Client: How does a binder cover exposed hydrophobic side chains while satisfying the polar and acidic groups around them? That is the problem at this largely helical site on a DUF1652 domain-containing protein from Pseudomonas.

The target sequence: MELCRNVESAFLPLRCACRIPDGRFMTIQILAEGSDNVELTVVGIDIGNLGDAQRINQLVSDICFDYELARDGDDTSPTGYSPNLLHR

The starting nanobody: QVQLQESGGGLVQAGGSLRLSCAASGNTSSIDVMGWYRQAPGKEREFVAGIYLDSTTPADSVKGRFTISRDNAKNTVYLQMNSLKPEDTAVYYCAAFSMAERKFYWGQGTQVTVSS

Structure prediction before any mutation:
């Protein structure tokens, strides 16, 4: 509860929904701008690793770099990097 | 709009060190997360290291060898690369993410070549 609120706040203004359905592994869903549609789901986050603000910041950084948060097609990217290209 | 400029790449022998720099300019007040990716020929671009506030996250493949840091006053991020290996040869790209804009910005890349 408190941990999920802290994680959601660390992403702001990027909206996400955070929950720990089994009391141990957190799921984070990054929500689309202007809706509750889910753009990215991250599962299996062991909350035992989230004991302080530095660990939460590391998690936020990891998820921002886990791909696709900014892949809306208006990117100047030479990357084209997308793990989801194989999930047609 | 944000522009990222990498520097510090080059040719180095295995076991050597290099320090990459990435300077951000433009509307940098919206930048939250910065970091580095790399891409070797014929391979997918891979995450190298990221930094958010004072918290850093190296990729497992470079943990203990590469250190990311940021100059809070200059919107500049650094990648100190030690104990370089030939498999580290790649174009290294600076990246920045704005949570408010939901947008990644990418640099043009700097070549790092590690010879055996």
């Amino acid at each position: 509860m408190e941990l999920c609120r802290n994680v959601e706040s660390a992403f702001l203004p990027l909206r996400c929904a955070c929950r720990i359905p089994d009391g141990r592994f957190m799921t984070i869903q990054i929500l689309a701008e202007g809706s509750d549609n889910v753009e990215l789901t991250v599962v299996g986050i062991d909350i035992g690793n989230l004991g302080d603000a530095q660990r939460i910041n590391q998690l936020v950084s990891d998820i921002c770099f886990d791909y696709e948060l900014a892949r809306d097609g208006d990117d100047t990217s030479p990357t084209g990097y997308s793990p989801n290209l194989l999930h047609r | 709009q944000v522009q990222l400029q990498e520097s510090g790449g080059g040719l180095v022998q295995a076991g050597g060190s290099l320090r990459l720099s990435c300077a951000a300019s433009g509307n940098t007040s919206s930048i939250d997360v910065m970091g580095w990716y790399r891409q070797a020929p014929g391979k997918e671009r891979e995450f190298v290291a990221g930094i958010y506030l004072d918290s850093t996250t190296p990729a497992d493949s470079v943990k203990g060898r590469f250190t990311i840091s940021r100059d809070n006053a200059k919107n500049t991020v650094y990648l100190q690369m030690n104990s370089l290996k030939p498999e580290d040869t790649a174009v290294y790209y600076c990246a920045a993410f704005s949570m408010a804009e939901r947008k990644f910005y990418w640099g043009q890349g700097t070549q790092v070549t590690v010879s055996s």

Consultant: All structures and effects here are computed, from comparisons of predicted interfaces, and none is measured. Numbering runs sequentially along each chain, with no antibody scheme. Every mutation is in the binder, and each step is compared with the reference, the best design so far.

Client: What about proline in place of Val33 and alanine in place of Thr56? Val33, in CDR1, rests on target Ser61, Cys64 and Phe65; the backbone of Thr56, in CDR2, hydrogen-bonds to target Gln58.

Consultant: The pair is predicted to impair binding, so the start remains the reference. Both new residues keep the old contacts, which leaves the loss unexplained.

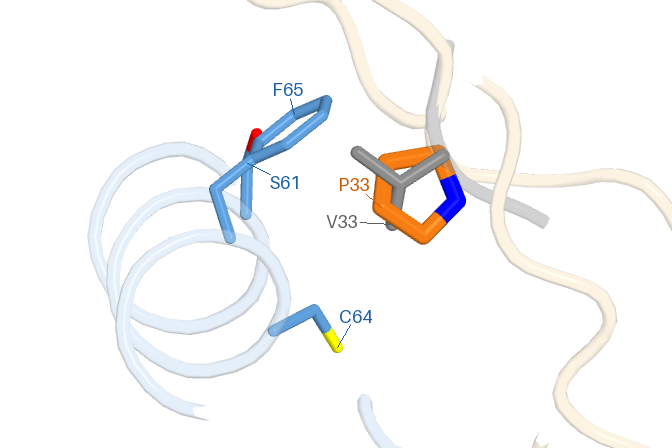
Proline in place of Val33 by target Ser61, Cys64 and Phe65, with the old binder laid onto the new pose (old side chain gray, new orange, target blue). Throughout, dashed lines are the polar contacts of just the one model drawn; a bond that most other predictions lack is treated as absent in the text.

Client: And leucine in place of Met34, which grazes target Phe65, with tryptophan in place of Lys103, a CDR3 residue with no steady contact?

Consultant: These are also predicted to impair binding. No reliable pose emerges, so contacts cannot tell us why.

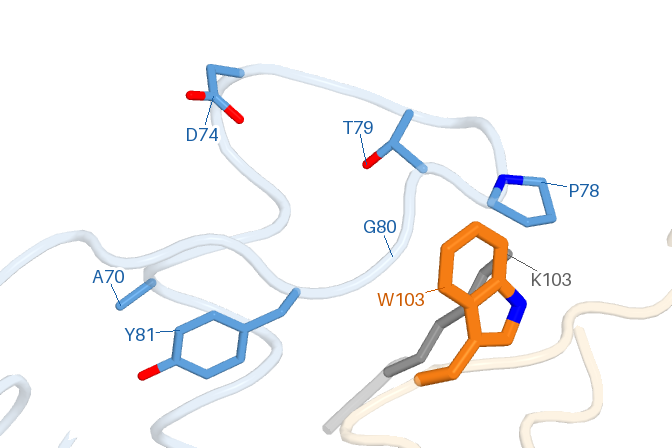
Tryptophan in place of Lys103, with target Asp74, Pro78 and Tyr81.

Client: Take serine in place of Thr56, the partner of target Gln58, and leucine in place of Phe97, which lies against target Leu14 and Cys64 from CDR3.

Consultant: The model predicts impaired binding and leaves the pose uncertain. Leucine may cover that hydrophobic patch less well than a ring, though serine could share the blame.

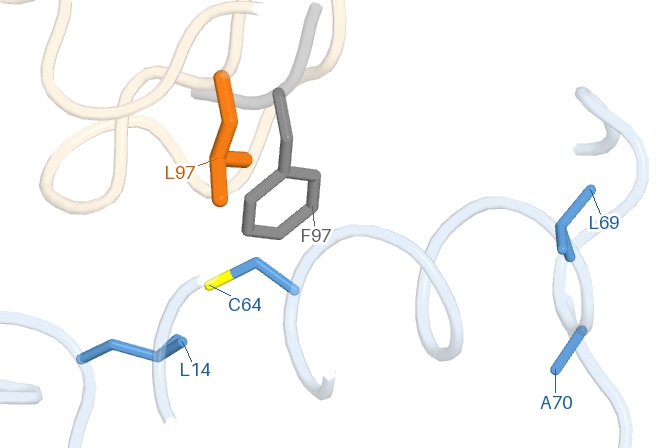
Leucine in place of Phe97, with target Leu14, Cys64, Leu69 and Ala70.

Client: What of tyrosine in place of Val33 and glycine in place of Phe104? Both old residues touch target Cys64 and Phe65.

Consultant: They are predicted to impair binding severely, with no dependable pose. Tyrosine may crowd the helix, while glycine leaves no side chain to cover Phe65; either could be responsible.

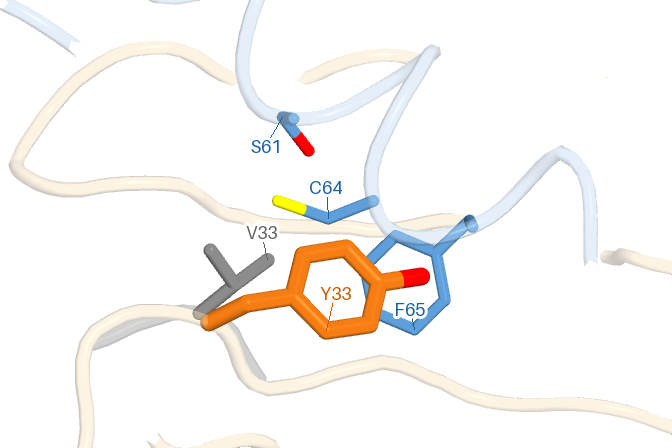
Tyrosine in place of Val33, laid onto the earlier pose by target Ser61, Cys64 and Phe65.

Client: Suppose proline in place of Val33, on that same patch, comes with glycine in place of Ser55, which leans on target Asn57.

Consultant: This is predicted to improve binding, and both mutations enter the reference. Pro33 keeps target Cys64 and Phe65, while Gly55 only skims Gln54, Asn57 and Gln58. Binder Asp54 gains packing and a backbone hydrogen bond with target Gln54, and binder Phe47 reaches target Arg88. Glycine may let CDR2 settle against the helix, but neither mutation is tested alone.

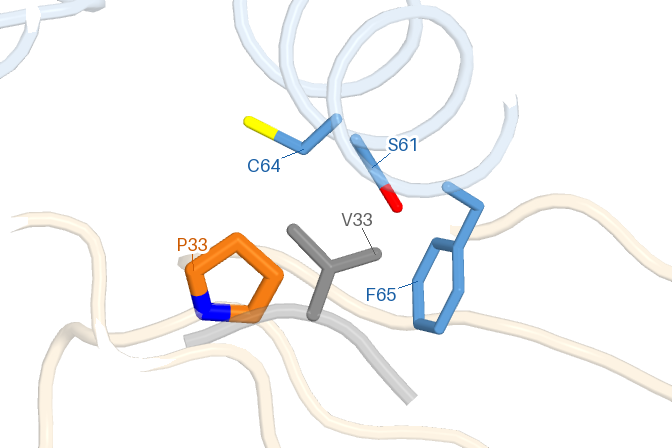
Proline in place of Val33, by target Ser61, Cys64 and Phe65.

Client: Now consider glutamine in place of that lightly touching Gly55, and glutamine in place of Phe97, which currently meets target Cys64 and Tyr67.

Consultant: Predicted binding is greatly impaired, and the pose is unresolved. An amide is probably a poor substitute for the ring, and CDR2 may miss glycine's flexibility.

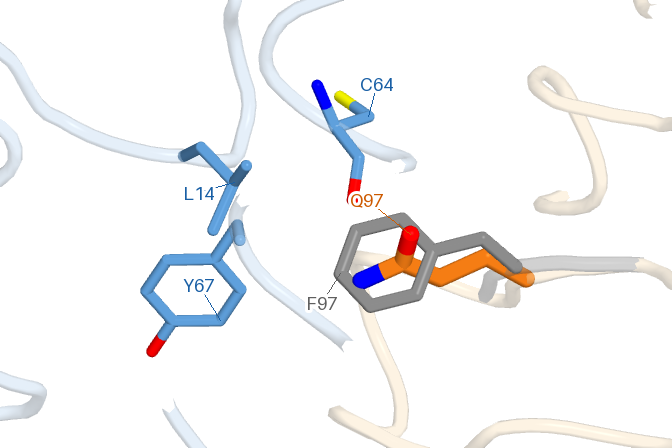
Glutamine in place of Phe97, laid onto the earlier pose by target Leu14, Cys64 and Tyr67.

Client: How about just tyrosine in place of Thr56, with its backbone bond to target Gln58?

Consultant: Tyrosine is predicted to improve binding and joins the reference. The backbone bond survives, and binder Thr57 adds a hydrogen bond to Gln58. The ring gains no steady contact itself, so the benefit may come from how the loop sits.

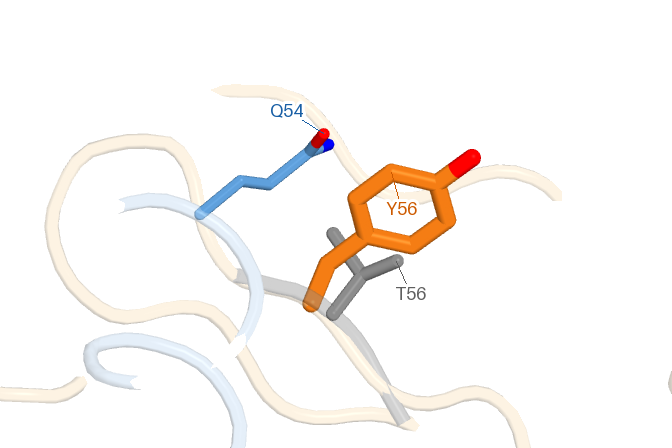
Tyrosine in place of Thr56, near target Gln54.

Client: What happens with tyrosine in place of Pro58 and serine in place of Glu101? Neither old residue touches the target consistently.

Consultant: The prediction is for heavily impaired binding, without a trustworthy pose. Contacts offer no explanation, though these residues might support the shapes of CDR2 and CDR3.

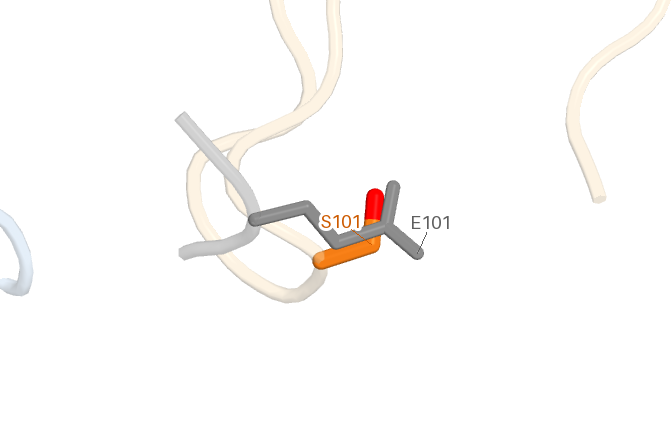
Serine in place of Glu101, laid onto the earlier pose, with no target residue close enough to draw.

Client: And alanine in place of Tyr56, backbone-bonded to target Gln58, plus leucine in place of Phe104, now against target Phe65 and Glu68?

Consultant: Together they are predicted to improve binding, and both are carried forward. Ala56 keeps the backbone bond, which evidently needs no ring. Leu104 still covers Phe65, and its backbone hydrogen-bonds to Glu68. Binder Arg102 gains target Tyr67, although binder Thr57 loses its bond to Gln58 and binder Met99 leaves target Phe11. The smaller leucine may let CDR3 sit closer, but the credit cannot be divided.

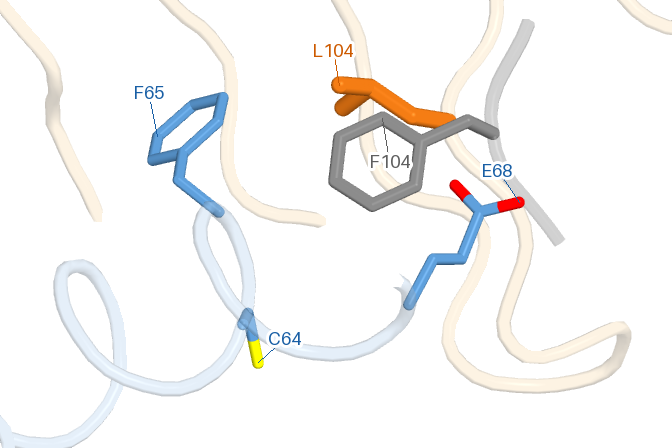
Leucine in place of Phe104, by target Cys64, Phe65 and Glu68.

Client: What does arginine in place of Phe97 do, where the ring meets target Cys64 and Tyr67?

Consultant: On its own, it is predicted to impair binding sharply, and no convincing pose remains. Burying a charge on this nonpolar patch is probably costly. With the leucine and glutamine variants, this suggests the ring suits the position.

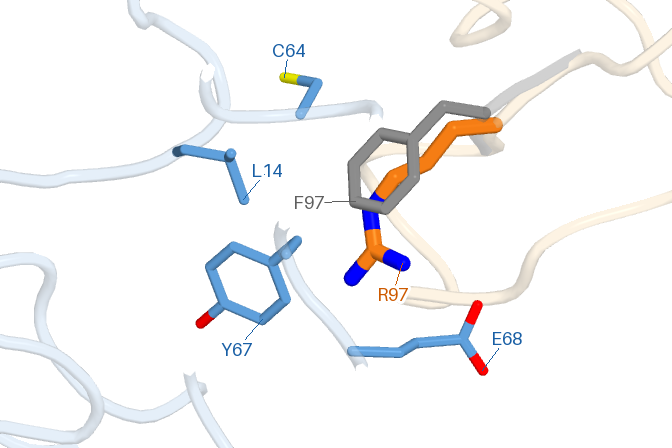
Arginine in place of Phe97, laid onto the earlier pose by target Leu14, Cys64, Tyr67 and Glu68.

Client: Consider alanine in place of Pro33, which contacts target Cys64 and Phe65, and asparagine in place of Thr57, which brushes target Gln58, Asp62 and Arg88.

Consultant: That combination is predicted to impair binding badly, leaving the pose in doubt. Alanine may fill too little space against the helix, but asparagine's part is unknown.

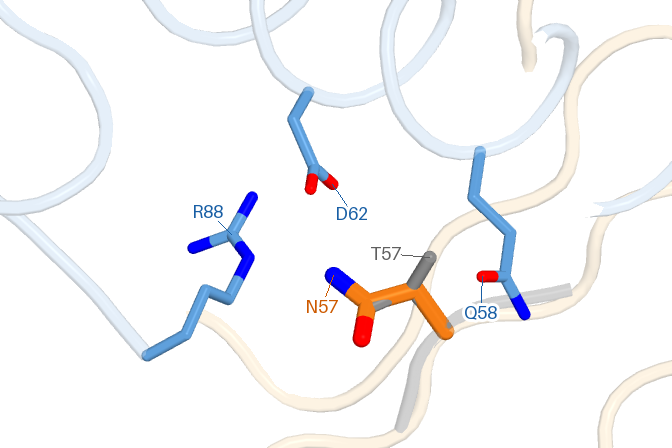
Asparagine in place of Thr57, laid onto the earlier pose by target Gln58, Asp62 and Arg88.

Client: What about tryptophan in place of Gly35, just touching target Phe65, and serine in place of Tyr52? That tyrosine hydrogen-bonds to the backbone of target Ala10 and lies on Asn57, Val60 and Ser61.

Consultant: Binding is predicted to be strongly impaired. Trp35 hydrogen-bonds to target Ser61 and packs there and on Cys64 and Phe65, and other contacts form, including binder Trp106 with Phe65. But Ser52 holds nothing steadily, binder Pro33 and Phe47 lose Phe65, and binder Leu53 loses target Asn57. The new bulk seems to displace existing packing while an anchor disappears.

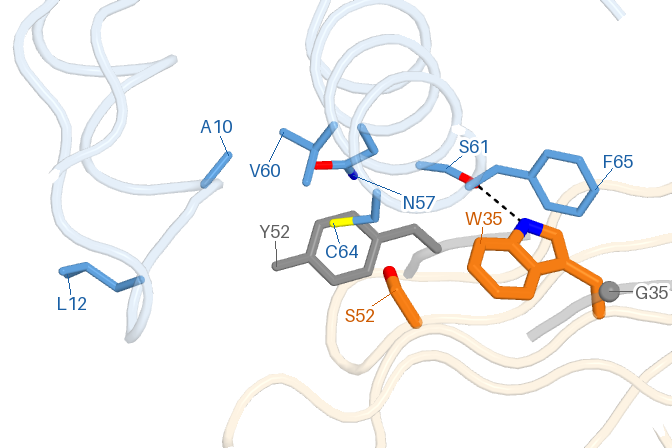
Serine in place of Tyr52 and tryptophan in place of Gly35, with target Ala10, Asn57, Val60, Ser61, Cys64 and Phe65.

Client: And phenylalanine in place of Tyr52, with those same partners, as the sole mutation?

Consultant: Removing just the hydroxyl is predicted to impair binding. The ring touches target Ala10, Asn57 and Val60, but the hydrogen bond is gone. A few contacts appear elsewhere, while binder Tyr37 and Phe47 lose target Phe65. The hydroxyl probably helps hold the whole binder in register.

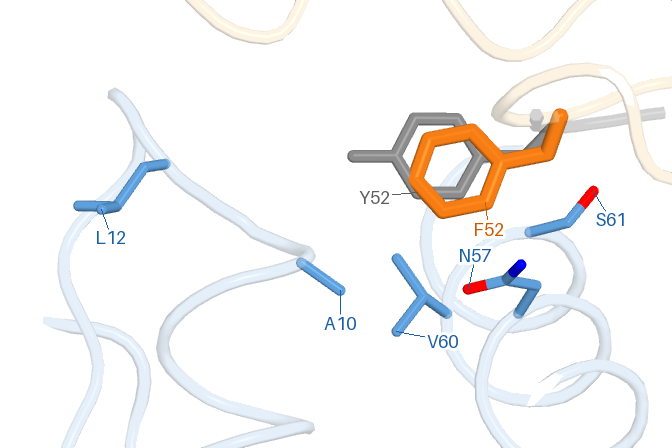
Phenylalanine in place of Tyr52, by target Ala10, Asn57, Val60 and Ser61.

Client: How does tyrosine in place of Asp54 fare? The aspartate touches target Gln54 and hydrogen-bonds to Asn57.

Consultant: It is predicted to impair binding by a wide margin. The pose shifts, with Tyr54 touching target Leu85 and backbone-bonding to Asp62. Binder Tyr37, Ala56 and Met99 lose target Phe65, Gln58 and Leu14, respectively. A small hydrogen-bond acceptor probably suits the target's amides better than a large ring.

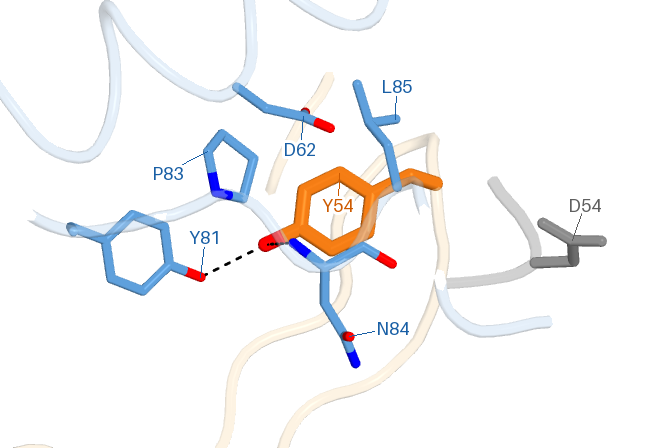
Tyrosine in place of Asp54, with the old binder laid onto the new pose, near target Asp62, Tyr81 and Leu85.

Client: Take methionine in place of Ile31, which skims target Leu12 and Pro13, and lysine in place of Met34, at the edge of target Phe65.

Consultant: These are predicted to impair binding. Met31 finds no steady partner. Lys34 touches target Phe65, hydrogen-bonds to Ser61 and forms a salt bridge with Asp62. However, the pose moves, and binder Phe47, Met99 and Leu104 lose their links to target Phe65, Leu14 and Glu68, respectively. The charge pair apparently fails to repay those losses.

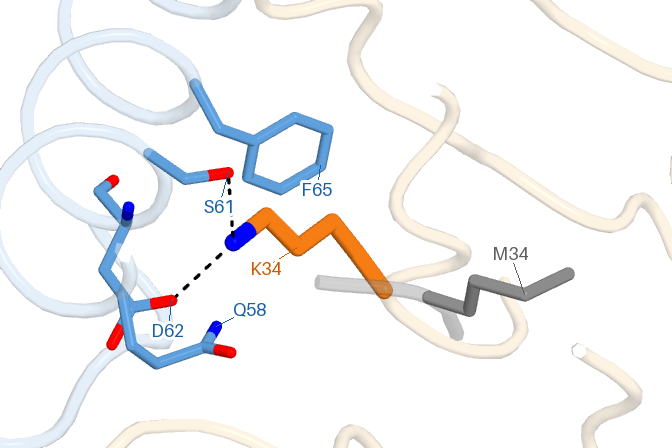
Lysine in place of Met34, with the old binder laid onto the new pose, by target Ser61, Asp62 and Phe65.

Client: What of tryptophan in place of Leu53, which rests on target Asn57, and serine in place of Thr57, lightly touching target Gln58, Asp62 and Arg88?

Consultant: A large impairment of binding is predicted. Trp53 makes no lasting contact, Ser57 only grazes target Arg88, and the shifted pose takes binder Phe97 and Arg102 away from target Tyr67. Tryptophan may be too bulky here, though its effect is not isolated.

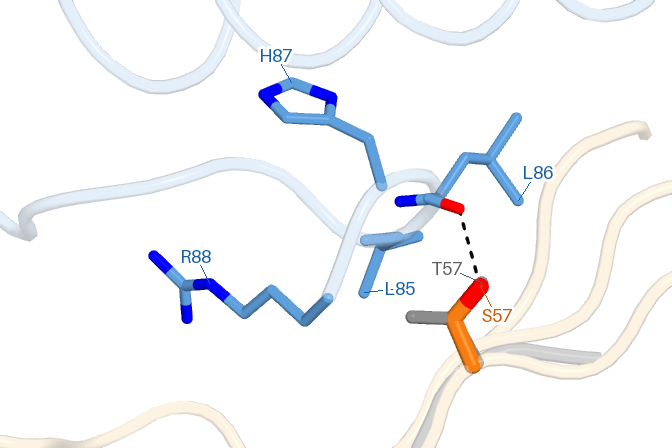
Serine in place of Thr57, with the old binder laid onto the new pose, near target Leu85, His87 and Arg88.

Client: Which design comes out best overall?

Consultant: The one with proline in place of Val33, glycine in place of Ser55, alanine in place of Thr56 and leucine in place of Phe104. It is predicted to improve binding greatly over the start, with a confidently modelled interface. Pro33 and Ala56 fared worse as a pair in the first step, so context seems to matter.

Its sequence: QVQLQESGGGLVQAGGSLRLSCAASGNTSSIDPMGWYRQAPGKEREFVAGIYLDGATPADSVKGRFTISRDNAKNTVYLQMNSLKPEDTAVYYCAAFSMAERKLYWGQGTQVTVSS

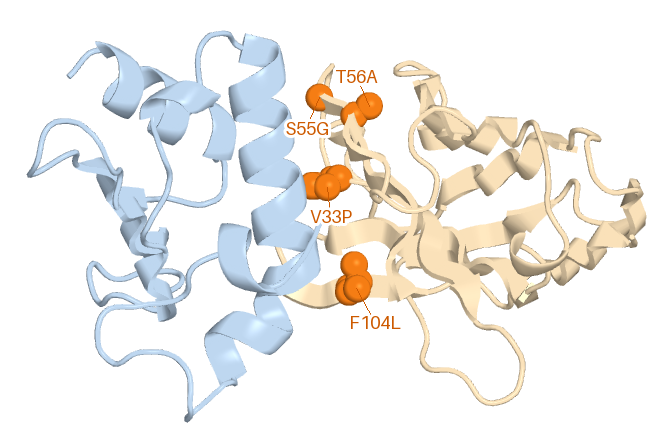
The final complex, target pale blue and binder pale orange, with side chains that differ from the start as orange spheres.

Client: So what does this target want from a binder?

Consultant: The predictions favor close hydrophobic cover of target Cys64, Phe65 and Tyr67: compact Pro33 and Leu104, aromatic Phe97, and framework Tyr37 and Phe47. Binder Met99 covers target Pro13 and Leu14.

Around that core, they favor well-placed polar groups. Binder Tyr52 offers its hydroxyl to target Ala10, Asp54 bonds to target Asn57 beside a flexible Gly55, and the backbone at position 56 meets target Gln58. Binder Arg102, never mutated here, forms salt bridges with target Glu33 and Glu39.

They disfavor a positive charge at binder position 97, a bulky ring at 54 and loss of the hydroxyl at 52. Less certainly, they argue against large residues at 33, 35 and 53, and against new contacts gained at the expense of the packing around target Phe65.